Substitutions in a nanobody directed against a TusA family sulfurtransferase

The target was a sulfurtransferase TusA family protein from Thermoproteaceae, with the sequence: MRIVARYSFSRDDSCHKMGLRHPAYILMEHLQRLAPGEAVEAATDDADWALTIETIAKAAGFKVEKRAEGPVAVLLIQKIL

The starting binder was a nanobody, numbered here sequentially rather than by an antibody scheme: QVQLQESGGGLVQAGGSLRLSCAASGRTVSDFTMGWYRQAPGKEREFVATIFRLGVTNYADSVKGRFTISRDNAKNTVYLQMNSLKPEDTAVYYCAANEPLPEPSPSDSGLPPDYWGQGTQVTVSS

The two are predicted to dock like this:
Amino acid sequence: MRIVARYSFSRDDSCHKMGLRHPAYILMEHLQRLAPGEAVEAATDDADWALTIETIAKAAGFKVEKRAEGPVAVLLIQKIL
Amino acid sequence: QVQLQESGGGLVQAGGSLRLSCAASGRTVSDFTMGWYRQAPGKEREFVATIFRLGVTNYADSVKGRFTISRDNAKNTVYLQMNSLKPEDTAVYYCAANEPLPEPSPSDSGLPPDYWGQGTQVTVSS
């Protein structure tokens, strides 16, 4: 497994500041480009975004591993095949 | 290239509703992450709502529960339904679009949209 990118954002980094290029959207575009064996990592204290990212990634067939680092959810999202 | 044209702005009383349209030409709206921004006089342009290519939506906290972004692929149009309008919603509203990224990276975060419309004025009187 190779982590090719790490996305980090907080609830304060909301779409107010980042608009249509919010890290969550960039990450979701990145998932569509992953090769088998590649992974991206997402770290956020925004529970709504963490749930959305996990839900979309699992529905698209990615393996998602989740851990907590205090208030921050850390998602490791891997393309298996 | 995509051309974006907003319409549906106007004068409305507080508590009223208005639907903005953003008609696209040259390309299909489903190819883009689409969104709405607004700019009040003397203020910076601010994010209002977005619809990602896969249909995920997000809203600024100030409009959540009152505004709804949607798209109609057959009409190649994105809409912003604005309900329970307040005087502080008065602004020029802009449609915006982002190309999909061929090589996404964290450094793409926060960059401005690729394409903008011309804007449509919304004025909410009390």

Nothing was measured experimentally, and all structures and binding effects are computational predictions.

The first step changed binder asparagine 98 to glutamate. Asn98, in CDR3, lay against target Leu20 and Arg21 and formed a hydrogen bond to the Leu20 backbone. Following this substitution, the target was predicted to be bound far more weakly than by the starting nanobody, which remained the parent sequence. No reliable complex could be modelled. Despite the nearby arginine, a longer, charged side chain may have fitted poorly beside the nonpolar leucine.

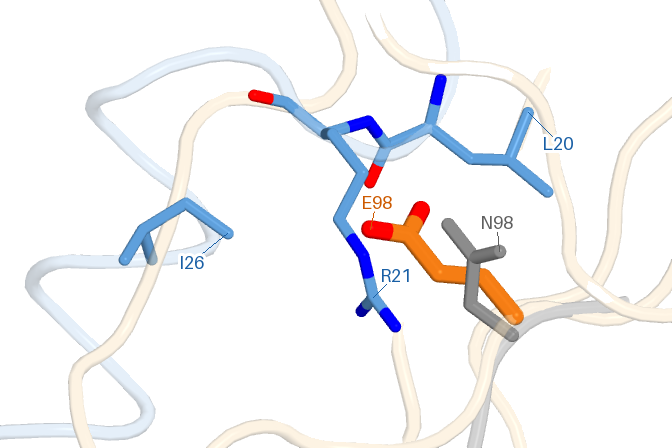
Asparagine 98 (gray) to glutamate (orange), with the variant overlaid on the parent complex and target Leu20, Arg21 and Ile26 in blue. The close-ups each come from a single predicted structure, whose polar contacts are dashed; the text goes by what most predictions agree on, which may be fewer bonds.

The second step changed threonine 33 to serine in CDR1, where the threonine rested against target Leu20. The substitution was predicted to strengthen the interaction, and the variant became the parent sequence. Ser33 only grazed target Leu20 and Glu29. Binder Tyr37 gained a hydrogen bond to the backbone of target Met18, and binder Thr50 reached target Gly19, while contacts with target Cys15 and a hydrogen bond to Arg21 were lost. Removing a methyl group may have let neighbouring residues settle better around this target loop.

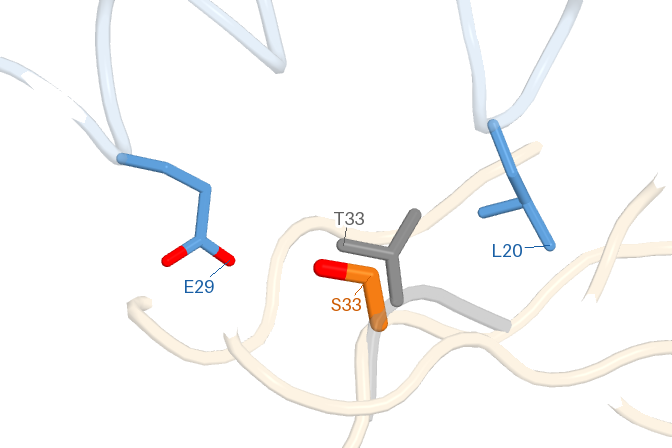
Threonine 33 to serine, beside target Leu20 and Glu29.

The third step changed asparagine 58 to histidine at a CDR2 position touching target Trp49. The variant roughly kept its predicted affinity and was not carried forward. His58 preserved the contact and added a hydrogen bond to the same tryptophan, which apparently brought little net benefit.

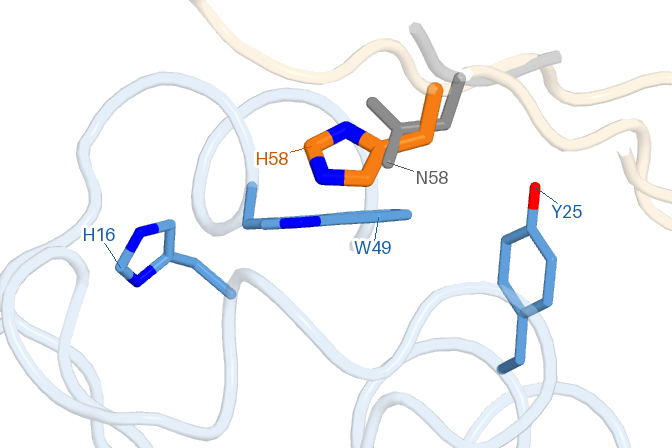
Asparagine 58 to histidine, with target His16, Tyr25 and Trp49.

The fourth step changed phenylalanine 32 to leucine in CDR1. Phe32 had no persistent contact with the target. For this binder, the substitution helped predicted binding, and it joined Ser33 in the parent sequence. Leu32 made no persistent contact either, and the binder lost its hydrogen bond to target Met18 and a contact with target Lys17. The contacts therefore did not explain the gain.

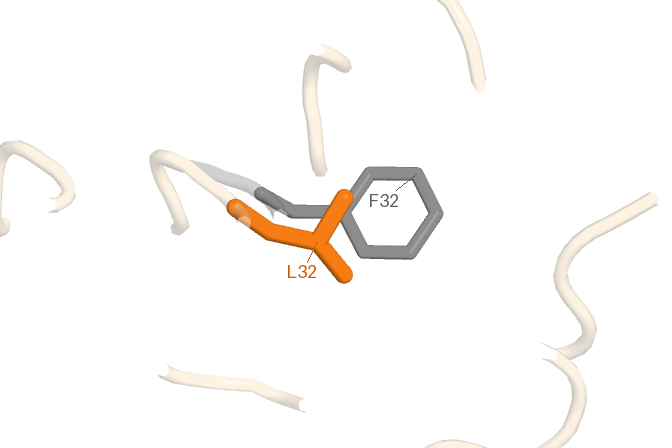
Phenylalanine 32 to leucine, with no target residue near enough to be shown.

The fifth step combined phenylalanine 52 to proline in CDR2 with leucine 101 to isoleucine and serine 105 to threonine in CDR3. Phe52 had covered target Tyr25, Met28 and Glu29. Leu101 had touched target Ile26 and hydrogen-bonded through its backbone to Arg33, and Ser105 had brushed target Tyr7 and Ile26. Against the target, the variant was predicted to perform far worse than the parent sequence, and it was discarded. The nanobody shifted, and none of the new residues held a lasting contact. Proline may have distorted CDR2, but the individual effects could not be separated.

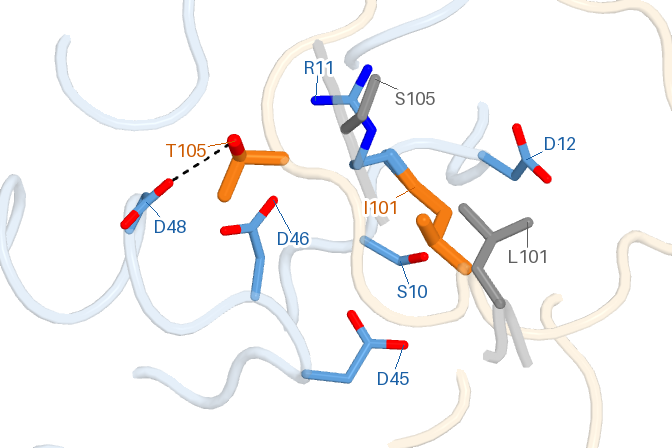
Leucine 101 to isoleucine and serine 105 to threonine, with the parent binder overlaid on the variant complex near target Ser10, Arg11, Asp12, Asp45, Asp46 and Asp48.

The sixth step changed phenylalanine 52 to isoleucine, again replacing the ring that covered target Tyr25, Met28 and Glu29. Following this substitution, the target was expected to be bound about as well as by the parent sequence, which was retained. Of those partners, Ile52 kept only Tyr25, and other contacts were both gained and lost. The aromatic ring thus appeared dispensable.

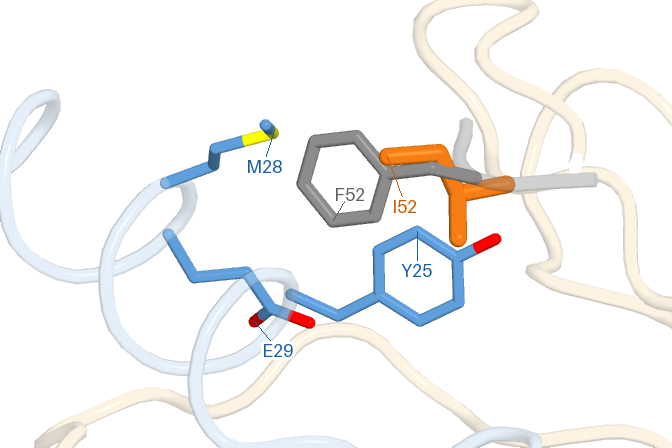
Phenylalanine 52 to isoleucine, with target Tyr25, Met28 and Glu29.

The seventh step changed threonine 57 to tyrosine and tyrosine 59 to isoleucine in CDR2, and proline 112 to tryptophan in CDR3. Thr57 had lightly touched target Tyr25, Tyr59 had no stable partner, and the Pro112 backbone had hydrogen-bonded to target Arg21. Together the substitutions greatly weakened the predicted interaction, and none was kept. With no dependable model of the complex, the cause remained open, although the two new aromatic rings may have been hard to accommodate.

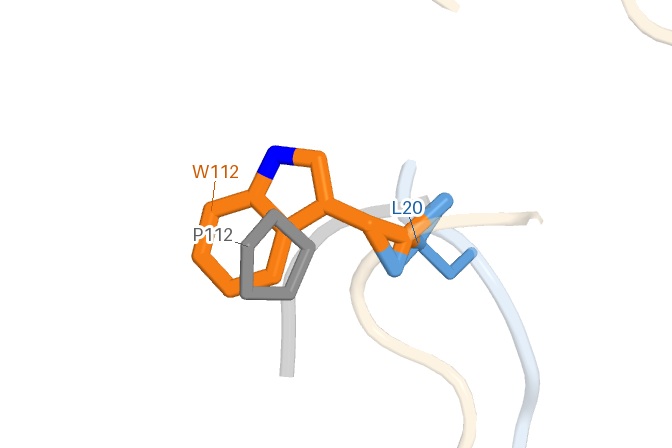
Proline 112 to tryptophan, near target Leu20.

The eighth step returned serine 33 to threonine, now alongside binder Leu32. The serine had made only slight contact with target Leu20 and Glu29. The variant lost predicted affinity, so serine stayed. Thr33 pressed against target Leu20 again, and hydrogen bonds to target Arg21 and Gln32 appeared elsewhere. However, binder Thr50 lost its contact with target Gly19, and binder Thr50 and Val56 lost hydrogen bonds to target Tyr25. This supported the inference that the smaller residue let CDR2 sit more favourably.

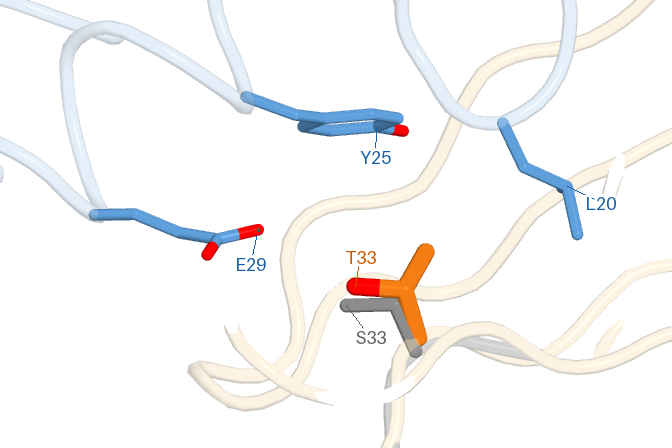
Serine 33 to threonine, with target Leu20, Tyr25 and Glu29.

The ninth step combined serine 33 to threonine, asparagine 58 to phenylalanine and leucine 101 to proline. In the parent sequence, Ser33 skimmed target Leu20 and Glu29, Asn58 met target Trp49, and Leu101 engaged target Ile26 and Arg33. For this binder, the combination severely hindered predicted binding and was dropped. Thr33 contacted target Leu20 and Tyr25, and Phe58 reached target Tyr25, Trp49 and Thr52. Pro101 kept the backbone hydrogen bond to target Arg33 but lost Ile26. Threonine alone had been less damaging, so one or both of the other substitutions probably contributed.

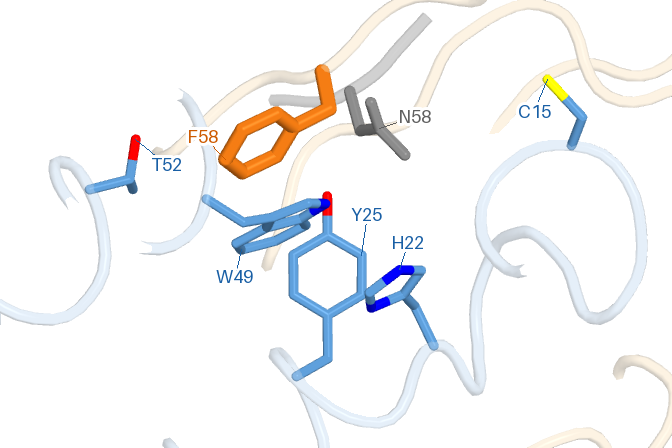
Asparagine 58 to phenylalanine, with target Cys15, His22, Tyr25, Trp49 and Thr52.

The tenth step changed proline 102 to glutamate in CDR3, where the proline backbone hydrogen-bonded to target Arg33. Against the target, the variant was computed to perform on par with the parent sequence, and it was not adopted. Glu102 formed a salt bridge with that arginine, while binder Pro112 lost its hydrogen bond to target Arg21. Charged groups give up favourable interactions with water when they pair, which may explain the lack of gain.

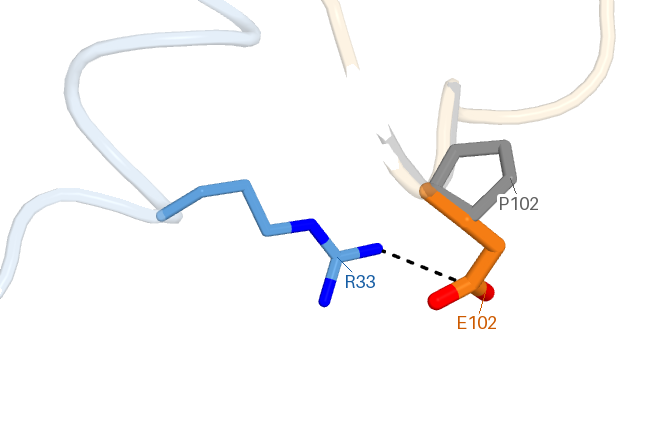
Proline 102 to glutamate, beside target Arg33.

The eleventh step changed leucine 111 to lysine at a CDR3 position lying against target Arg21. Following this substitution, the target was predicted to be bound about as well as before, and the parent sequence stood. Lys111 maintained the contact, although the hydrogen bond from binder Pro112 was again lost. The hydrocarbon stem of lysine could plausibly stand in for leucine while its charge pointed away from the arginine.

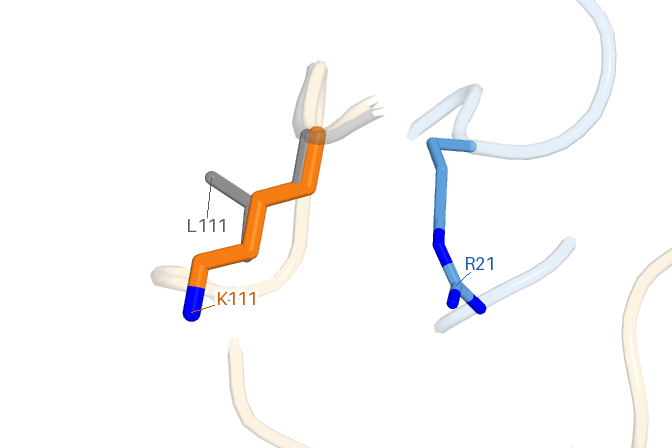
Leucine 111 to lysine, beside target Arg21.

The twelfth step changed proline 106 to leucine in CDR3. The proline sat on Ala5 and Tyr7 in a target strand. The substitution weakened the modelled interaction and was rejected. Leu106 touched target Tyr7 and Pro23 but not Ala5, and the hydrogen bond between the backbones of binder Gly110 and target Arg21 disappeared. The rigid proline ring may have held CDR3 in a shape that served both sites.

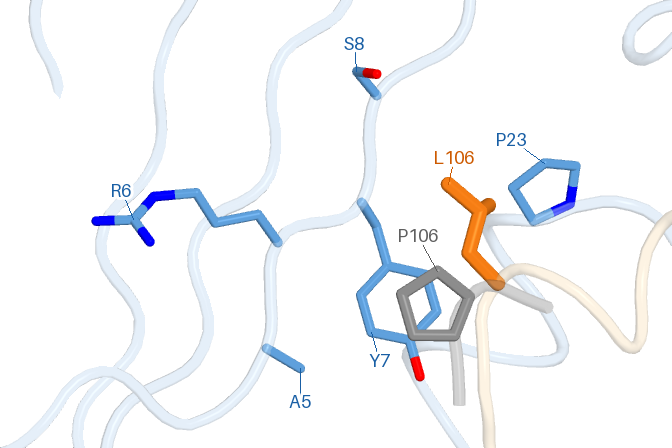
Proline 106 to leucine, with target Ala5, Arg6, Tyr7, Ser8 and Pro23.

The thirteenth step changed proline 102 to tyrosine, at the position whose backbone bonded to target Arg33. The variant suffered a large loss of predicted affinity and was set aside. It could not be placed on the target with confidence. Since glutamate had been tolerated here, the bulky aromatic ring was a likelier cause than the loss of proline itself.

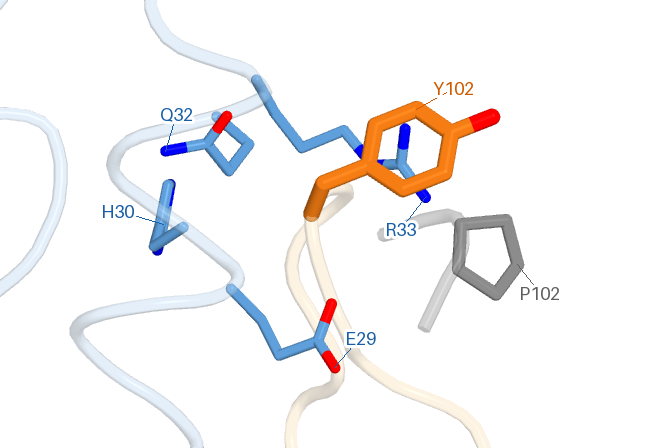
Proline 102 to tyrosine, with the variant overlaid on the parent complex beside target Glu29, His30, Gln32 and Arg33.

The fourteenth step combined phenylalanine 52 to glycine, asparagine 58 to methionine and leucine 111 to lysine. Phe52 had contacted target Tyr25, Met28 and Glu29, whereas Asn58 had met target Trp49 and Leu111 target Arg21. For this binder, the combination helped predicted binding, and all three substitutions entered the parent sequence. Gly52 scarcely reached target Tyr25, but Met58 lay among target Gly19, His22, Tyr25 and Trp49, and Lys111 stayed against target Arg21. Binder Leu54 now met target Met28, binder Arg53 hydrogen-bonded to target Gln32, and the backbones of binder Asp61 and target Cys15 formed a hydrogen bond. Flexible, nonpolar methionine probably suited the aromatic patch, and glycine may have let CDR2 approach more closely. Lysine alone had been neutral, which pointed to the CDR2 pair without isolating either member.

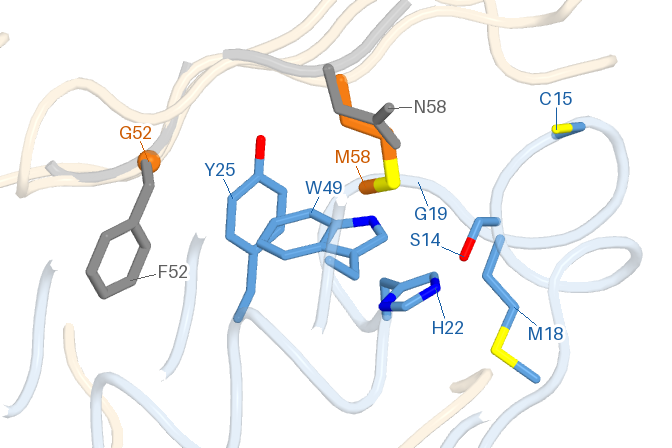
Asparagine 58 to methionine and phenylalanine 52 to glycine, with target residues including Cys15, Gly19, His22, Tyr25 and Trp49.

The fifteenth step returned glycine 52 to phenylalanine and methionine 58 to asparagine, and changed proline 106 to serine. Gly52 had grazed target Tyr25, Met58 had occupied the patch around target Tyr25 and Trp49, and Pro106 had rested on target Ala5 and Tyr7. Against the target, the variant was predicted to perform far worse than the parent sequence, which was kept. Phe52 touched target Tyr25 and Met28, but Asn58 retained only target Trp49 and Ser106 only target Tyr7. The recently gained contact of binder Leu54 and backbone bond of binder Asp61 also vanished. Poorer packing in both CDR2 and CDR3 may have contributed, in unknown proportions.

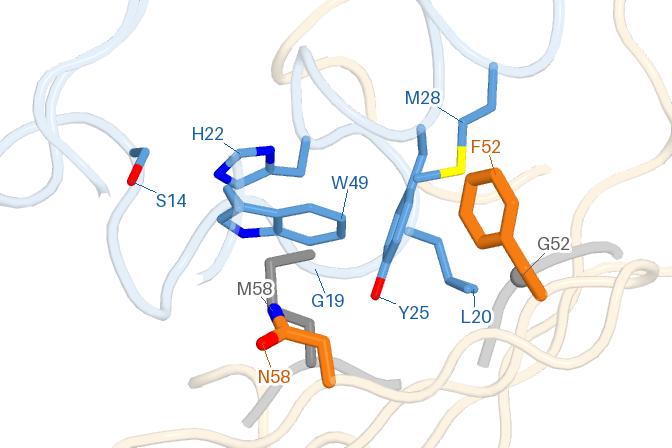
Methionine 58 to asparagine and glycine 52 to phenylalanine, with target residues including Gly19, His22, Tyr25, Met28 and Trp49.

The sixteenth step changed methionine 58 to lysine, replacing the side chain that touched target Gly19, His22, Tyr25 and Trp49. Following this substitution, the target was expected to be bound far more weakly than by the parent sequence, and methionine was retained. No trustworthy bound arrangement emerged. Both residues are long and flexible, so the likely difficulty was placing a positive charge in a largely nonpolar site.

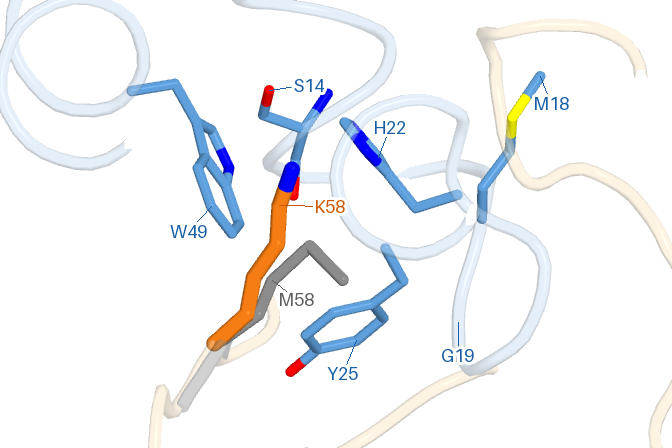
Methionine 58 to lysine, with the variant overlaid on the parent complex near target Gly19, His22, Tyr25 and Trp49.

The seventeenth step changed valine 56 to tryptophan in CDR2. Val56 touched target Met28 and Trp49, and its backbone hydrogen-bonded to target Tyr25. The substitution greatly weakened the predicted interaction and was not kept. Trp56 contacted target Tyr25, Met28 and Ile56 but lost the hydrogen bond and the Trp49 contact. Binder Leu54 also parted from target Met28, and binder Asp61 from target Cys15, suggesting that the large ring displaced this side of the nanobody.

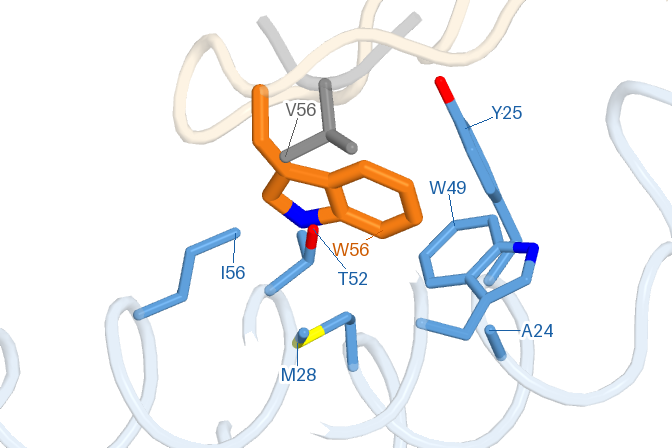
Binder valine 56 to tryptophan, with target Ala24, Tyr25, Met28, Trp49, Thr52 and Ile56.

The best design was therefore that of the fourteenth step, carrying Leu32, Ser33, Gly52, Met58 and Lys111. It was predicted to bind far better than the starting nanobody, and its interface was modelled with confidence. Its sequence was: QVQLQESGGGLVQAGGSLRLSCAASGRTVSDLSMGWYRQAPGKEREFVATIGRLGVTMYADSVKGRFTISRDNAKNTVYLQMNSLKPEDTAVYYCAANEPLPEPSPSDSGKPPDYWGQGTQVTVSS

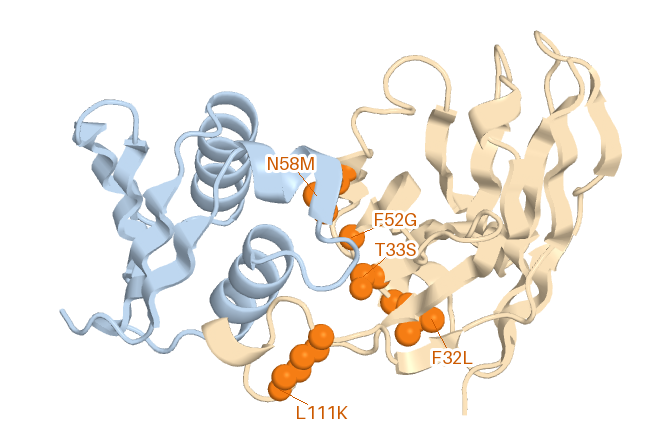
The whole final complex, with the target in pale blue, the binder in pale orange and the side chains that differ from the start as orange spheres.

Overall, the predictions favoured a binder that fitted CDR2 closely around target Tyr25, Met28 and Trp49. The preferred arrangement had flexible, uncharged methionine at binder position 58, introduced together with glycine at 52, and compact valine at 56, with binder Thr50 hydrogen-bonding to target Tyr25. The target loop bearing Leu20 and Arg21 was held by binder Tyr37, neutral Asn98, the Gly110 backbone and a salt bridge from Asp114. Serine was preferred to threonine at binder position 33, and leucine to phenylalanine at 32, while 111 accepted leucine or lysine. In CDR3, the backbones of residues 101, 102 and 104 bonded to the target helix carrying Glu29, His30 and Arg33, and proline was favoured at 106 against the target strand.

The predictions argued against glutamate at binder position 98, lysine at 58, large aromatic side chains at 56 and 102, and replacement of Pro106. An added hydrogen bond at 58 or salt bridge at 102 brought no predicted gain, so side chains that fitted the space and preserved their neighbours' contacts appeared more valuable than an extra polar interaction.